Reading a nanobody interface with TraR

The target is the conjugal transfer protein TraR from Rheinheimera, possibly a single domain of it, and the binder is a 124-residue nanobody.

Target sequence: MPLHTTQYYQQKLELELAQIQQKIISCLQQSHDSDYLLLAKKLQADSVMKWPELMSGVFSEQLKDYRHRLEQLEASLSQIQIGLYGYCADCEAELSAELLELDPAQQRCNRCRKS

Starting nanobody: QVQLVESGGSLVQPGGSLRLSCAASGRDLFGLFMGWFRQAPGKEREFVAAIYSYGGGTNYADSAKGRFTLSRDNTKNTVYLQMNSLKPDDTAVYYCAAATGGGGLREESDYDYWGQGTQVTVSS

A model of the two together, with the target as the first chain:
Amino acid sequence: MPLHTTQYYQQKLELELAQIQQKIISCLQQSHDSDYLLLAKKLQADSVMKWPELMSGVFSEQLKDYRHRLEQLEASLSQIQIGLYGYCADCEAELSAELLELDPAQQRCNRCRKS
Amino acid sequence: QVQLVESGGSLVQPGGSLRLSCAASGRDLFGLFMGWFRQAPGKEREFVAAIYSYGGGTNYADSAKGRFTLSRDNTKNTVYLQMNSLKPDDTAVYYCAAATGGGGLREESDYDYWGQGTQVTVSS
Repeated sequence: MPLHTTQYYQQKLELELAQIQQKIISCLQQSHDSDYLLLAKKLQADSVMKWPELMSGVFSEQLKDYRHRLEQLEASLSQIQIGLYGYCADCEAELSAELLELDPAQQRCNRCRKS
Repeated sequence: QVQLVESGGSLVQPGGSLRLSCAASGRDLFGLFMGWFRQAPGKEREFVAAIYSYGGGTNYADSAKGRFTLSRDNTKNTVYLQMNSLKPDDTAVYYCAAATGGGGLREESDYDYWGQGTQVTVSS
């Protein structure tokens, strides 16, 4: 089982979510591309839950990685809300404390991830 | 596209200390998991330590716990491995690696980008 309460992990996940949102907006605004500037405004006006869908057309590998991380963070926060945080999505085994300390948004145990 | 360059490897006496550096270019470290691996002659590459560049979560191999410390400087886009109380068994080429997450981060296959390696030799 994890070393900390679910509330501890929720705070870490929410902090990372907020910071990755700021990083995404900064990256889009620095591009000087009119489509990306419009996307930045659209993201700021919408729920973060819609950001991965709105970002489906980005070309930058960095922005694609941020989009993927958003999905992981949102999935973990959803698991917290339904009481399933800390369990593997595939086999339902408890995730190790060491794994969650490195990556609070981990969805799978080492065994299910490896194959 | 991330390029990783290790530095700081050297010859040291047992009990000595070294600090290895891994400088990233082509992308900032934000959102990356950074790992250190090592390979001694005739052995397979083994996990040493990993750090999440944001938030600072760390994970160490048993052989590194208590002696090695990971840290990062996001303004320099660099991760550091401070190695203390070095032993002859620590002799290896040390490799820096990076991943976008999602894995267990203790195995080579979990990492997408690799540096060229820096030699550490601990000799009595």

Residues are numbered sequentially along each chain, not by an antibody scheme. Every structure and outcome here comes from computer prediction, and nothing is measured in a laboratory.

In the starting design, CDR1 places F30 against the target's Q19, I20, K23 and Y66, and F33 against its R69, L102 and D103. Nearby, R27 and D28 form salt bridges with target D65 and K23. In CDR2, Y52 and Y54 hydrogen-bond to target E16 and Q19. Binder A50, N59 and L105 gather around target L102, while E107 in CDR3 pairs with target K114. Each step makes one mutation in the incumbent, the best design so far.

1. Problem: What does R27E do in CDR1? Solution: Computed binding goes down sharply. R27 lies against target Q62 and forms a salt bridge with D65, whereas the mutant cannot be placed reliably. Glutamate probably turns that attraction into repulsion. The starting design remains the incumbent.

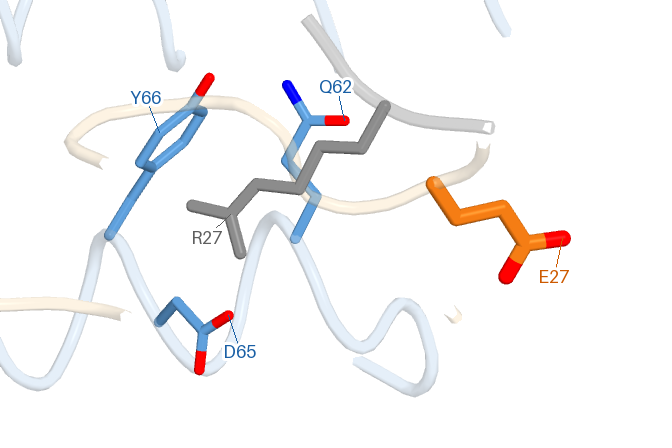
R27E, laid onto the earlier pose, near target Q62, D65 and Y66, with the old side chain gray, the new one orange and target residues blue. Dashes in these pictures mark polar contacts in a single prediction; a bond that most other predictions lack is treated as absent in the text.

2. Problem: How does G103W in CDR3 fare? Solution: Computed binding goes down, and the glycine stays. Its backbone hydrogen-bonds to target Q106, but with tryptophan the docking becomes uncertain. A large ring may hinder the loop's close approach.

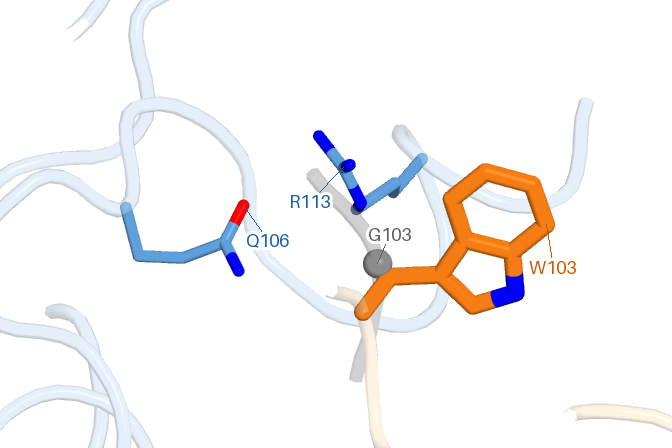
G103W with target Q106 and R113.

3. Problem: What follows from I51Y in CDR2? Solution: This mutation sends computed binding down and is dropped. I51 only grazes target L102, and the mutant has no dependable placement. The contacts do not explain the loss.

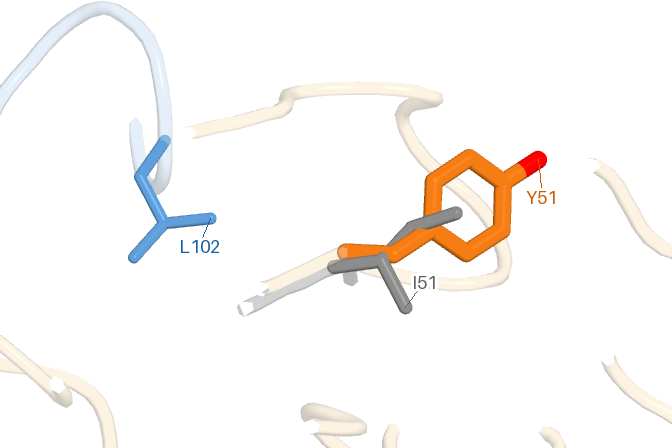
I51Y beside target L102.

4. Problem: What happens with F30Y in CDR1? Solution: Computed binding falls steeply, so phenylalanine is retained. F30 nestles among target Q19, I20, K23 and Y66, while the tyrosine version finds no convincing fit. The added hydroxyl may lack room or a hydrogen-bond partner there.

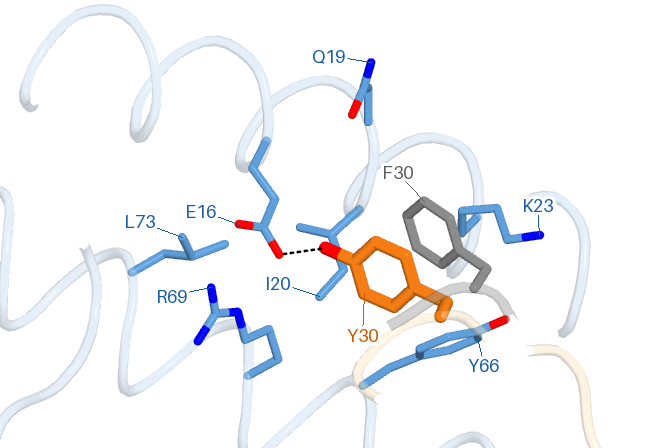
F30Y among target E16, Q19, I20, K23, Y66, R69 and L73.

5. Problem: What does S53W do in CDR2? Solution: Computed binding goes up, making this the incumbent. Neither serine nor tryptophan keeps a consistent contact with the target. Neighboring Y54, however, trades its hydrogen bond to target Q19 for one to the backbone of L15. The benefit may come indirectly, through a shift in the loop.

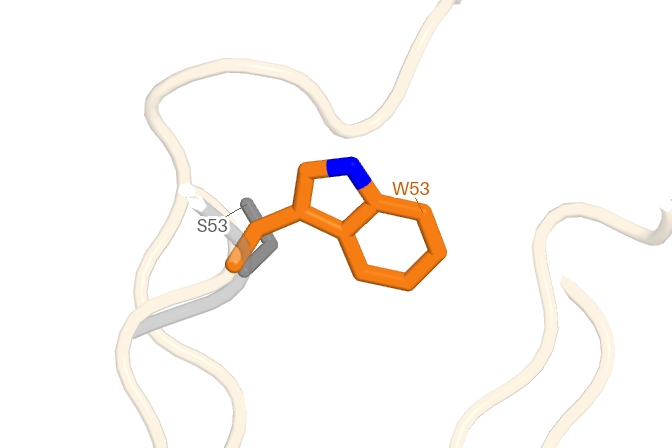
S53W, with no target residue close enough to be drawn.

6. Problem: How does G55S in CDR2 compare? Solution: It takes computed binding far down, and the incumbent stands. G55 just brushes target K12, and the serine mutant's position on the target is unresolved. The loop may need a backbone shape that glycine adopts more easily than other residues.

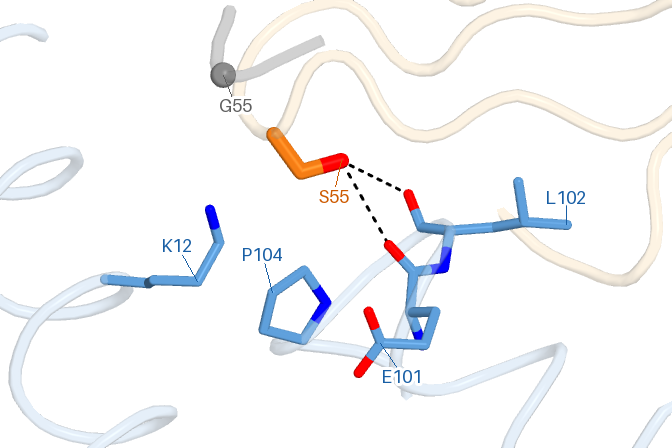
G55S near target K12, E101, L102 and P104.

7. Problem: What is the effect of Y52N in CDR2? Solution: Computed binding goes up, and N52 joins W53 in the incumbent. Tyrosine leans on and hydrogen-bonds to target E16 and R69; asparagine instead bonds to the backbone of target L102. W53 gains a hydrogen bond to target E16, and the backbones of D28 and F30 bond to target Q62 and Y66. Although Y54, N59 and G103 lose contacts, the smaller side chain seems to let the binder settle more favorably.

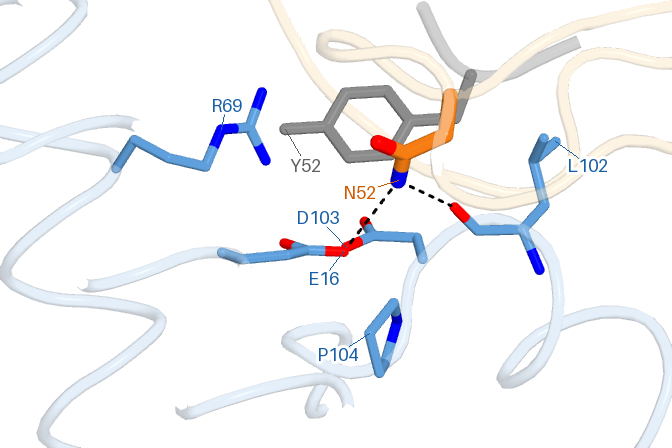
Y52N with target E16, R69, L102, D103 and P104.

8. Problem: What comes of N59L in CDR2? Solution: Down goes computed binding, so asparagine stays. N59 lightly touches target E98 and L102, whereas leucine presses against E98. New links from G102 and D110 to target Q106 and K114 do not compensate. A nonpolar side chain is probably a poor neighbor for the carboxylate.

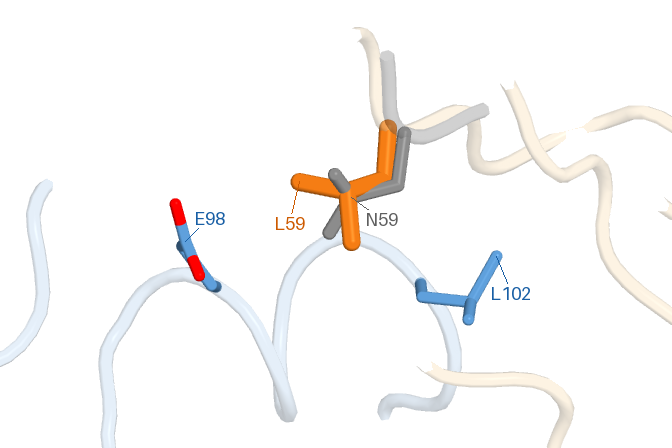
N59L beside target E98 and L102.

9. Problem: What does F33T do in CDR1? Solution: Computed binding drops a long way, and the mutation is discarded. F33 rests on target R69 and D103, but threonine rests on L102 instead. F30 loses its backbone bond to target Y66, and Y54 and L105 lose packing. Threonine is probably too small to replace the ring.

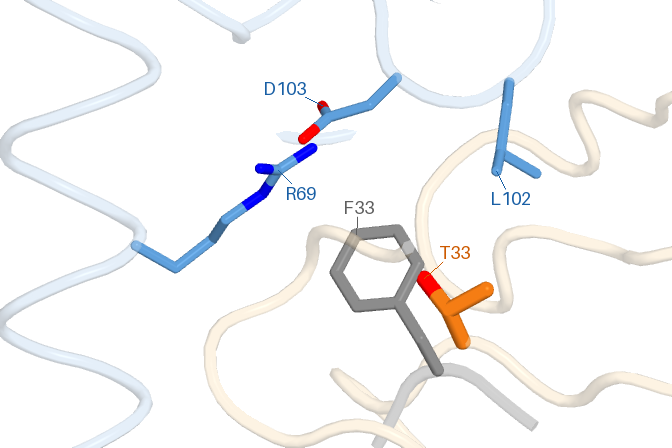
F33T with target R69, L102 and D103.

10. Problem: How does N52H in CDR2 fare? Solution: Computed binding goes down heavily, leaving N52 in place. Asparagine's hydrogen bond to the backbone of target L102 gives way to glancing contacts with E16, R69, L102, D103 and P104. D28 also loses its backbone bond to target Q62. Histidine apparently supplies neither asparagine's bond nor those tyrosine makes here.

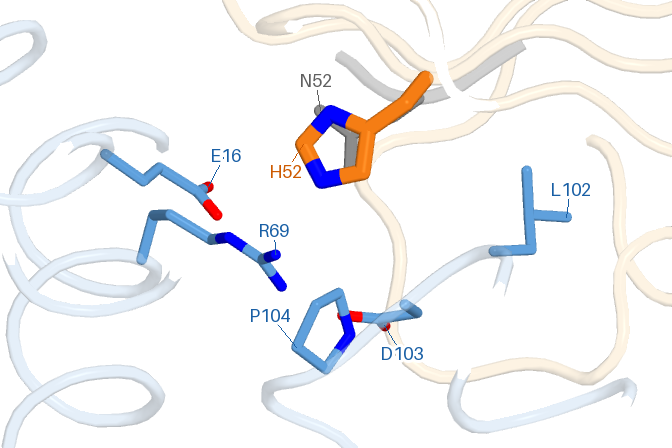
N52H among target E16, R69, L102, D103 and P104.

11. Problem: What happens with F33I in CDR1? Solution: The result is a large fall in computed binding, and F33 stays. Isoleucine contacts target L102 and D103 but misses R69, which phenylalanine covers. Despite added packing elsewhere, the backbone bonds from D28 and F30 disappear. Taken with F33T, this suggests that hydrophobicity alone cannot replace a flat ring against the arginine.

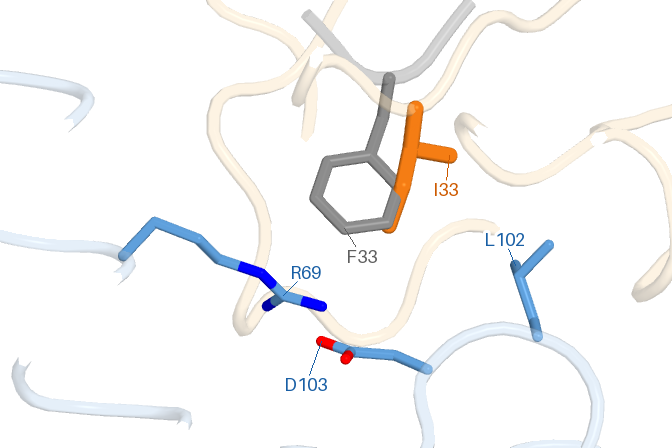
F33I with target R69, L102 and D103.

12. Problem: What follows from D28S in CDR1? Solution: Computed binding goes far down, so aspartate is kept. D28 forms a salt bridge with target K23 and a backbone bond with Q62, while the mutant yields no trustworthy complex. Losing the charge pair is the likely cause.

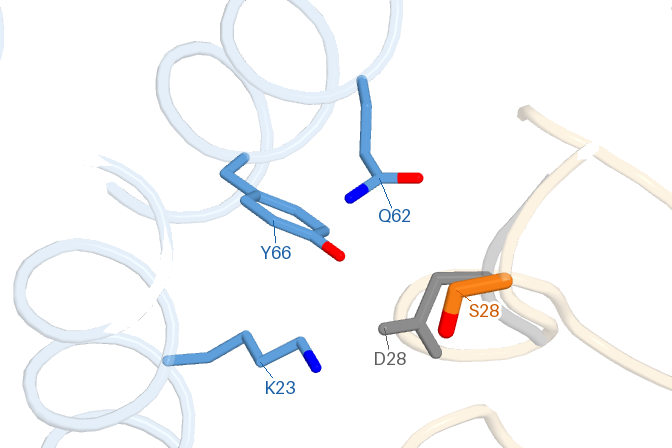
D28S, laid onto the earlier pose, near target K23, Q62 and Y66.

13. Problem: What does G101Y do in CDR3? Solution: Computed binding rises, and Y101 enters the incumbent. Glycine merely skims target R69, whereas tyrosine lies against H68 and hydrogen-bonds to it. W53 also gains packing on target Q19. These contacts may contribute, as may a stiffer loop once glycine is replaced.

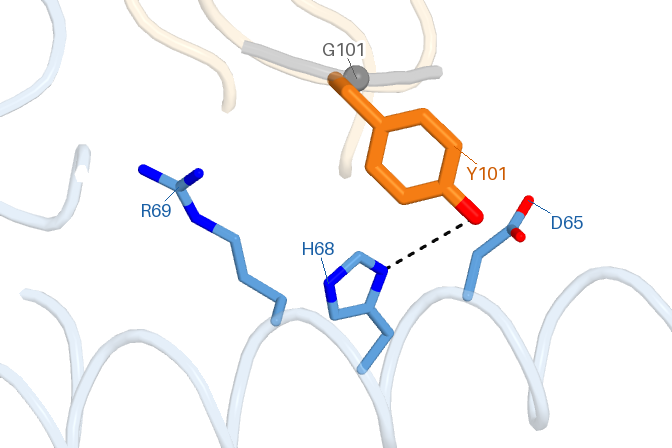
G101Y near target D65, H68 and R69.

14. Problem: How does L105F in CDR3 compare? Solution: It moves computed binding down, and leucine remains. L105 sits on target L102, while phenylalanine spreads over E98, L99, L102 and N110. G103 gains a backbone bond to target R113, but N52 loses a hydrogen bond to target E16 and Y54 its packing on L15. The larger ring may nudge CDR2 out of position.

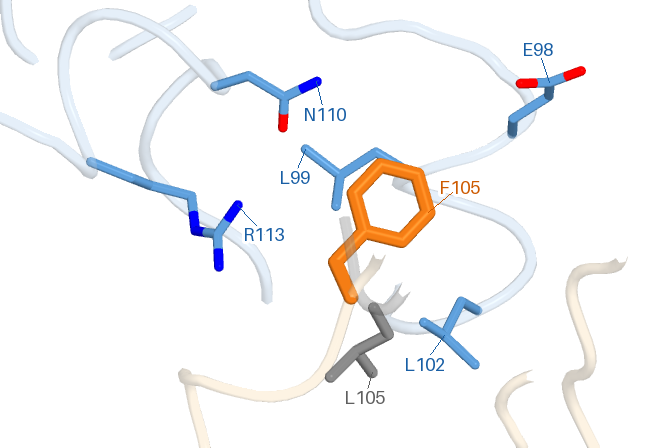
L105F among target E98, L99, L102, N110 and R113.

15. Problem: What is the effect of S109E in CDR3? Solution: Computed binding holds about level, and the incumbent is unchanged. Serine scarcely reaches target K114, and glutamate forms a salt bridge with it. However, E107 loses its own bridge to that lysine, and Y54 leaves target L15. One charge pair seems simply to replace another.

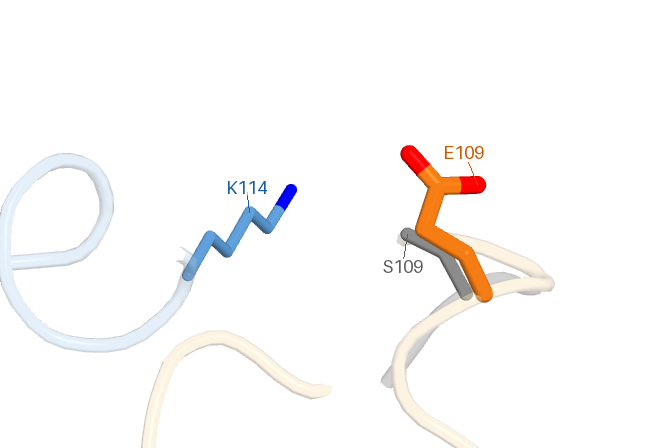
S109E beside target K114.

16. Problem: What comes of G55N in CDR2? Solution: Computed binding goes down steeply, so glycine stays. G55 has no persistent target contact in the incumbent, and asparagine only brushes target K12, E16, L102 and P104. F30 and N52 lose hydrogen bonds to target Y66 and E16, and F33 leaves R69. As with serine, a side chain here may disturb the loop's shape or fit.

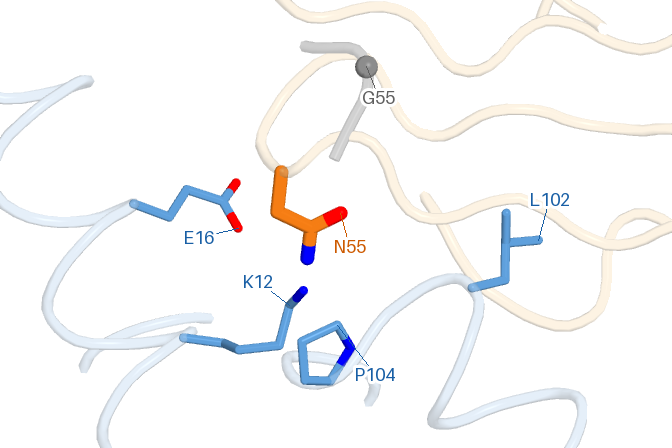
G55N, with the old binder laid onto the new pose, near target K12, E16, L102 and P104.

17. Problem: What does Y101K do in CDR3? Solution: Computed binding goes up, and K101 is carried forward. Tyrosine's contacts with target H68 vanish and lysine makes no lasting ones, though the backbone of binder G103 gains a bond to target D103. H68 thus appears dispensable. Lysine may favor a useful loop shape or feel the pull of target D65, but the contacts leave the cause open.

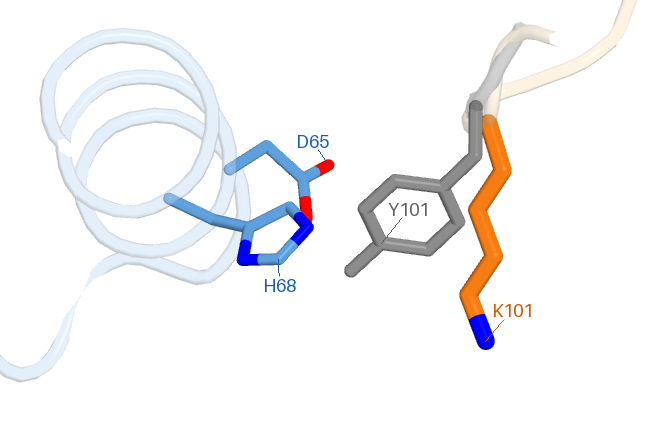
Y101K near target D65 and H68.

The best design overall is this last incumbent, which carries Y52N, S53W and G101K. Its computed binding is far above that of the start, and its interface is predicted with confidence.

Final nanobody: QVQLVESGGSLVQPGGSLRLSCAASGRDLFGLFMGWFRQAPGKEREFVAAINWYGGGTNYADSAKGRFTLSRDNTKNTVYLQMNSLKPDDTAVYYCAAATKGGGLREESDYDYWGQGTQVTVSS

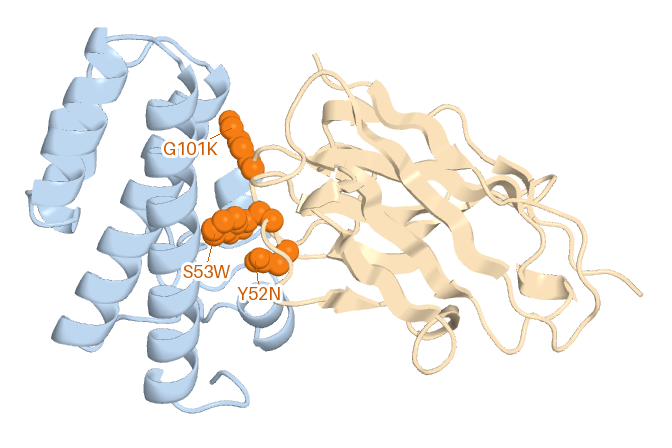
The final complex, with the target pale blue, the binder pale orange and the side chains that differ from the start as orange spheres.

What does TraR want from a binder? In CDR1, the predictions favor a positive R27 opposite target D65 and a negative D28 opposite target K23. They also favor phenylalanine at both 30, by target I20 and Y66, and 33, over target R69 and D103.

In CDR2, they favor a compact, polar N52, which finally bonds to target E16 and the L102 backbone, and a bulky W53, which comes to cover target E16, Q19, I20 and R69. Position 55 does best as glycine, and 59 as asparagine facing target E98.

In CDR3, the predictions prefer lysine at 101, glycine at 103 and leucine at 105 against target L102. In the final model, R106 pairs with target E98, and E107 and D110 pair with the basic patch of target R113 and K114, although none of these three binder positions is tested.

The predictions argue against reversing or removing the CDR1 charges, altering either phenylalanine, adding side chains at 55, or putting rings at 51, 52, 103 or 105. A second acid competing with E107 for target K114 brings no computed gain.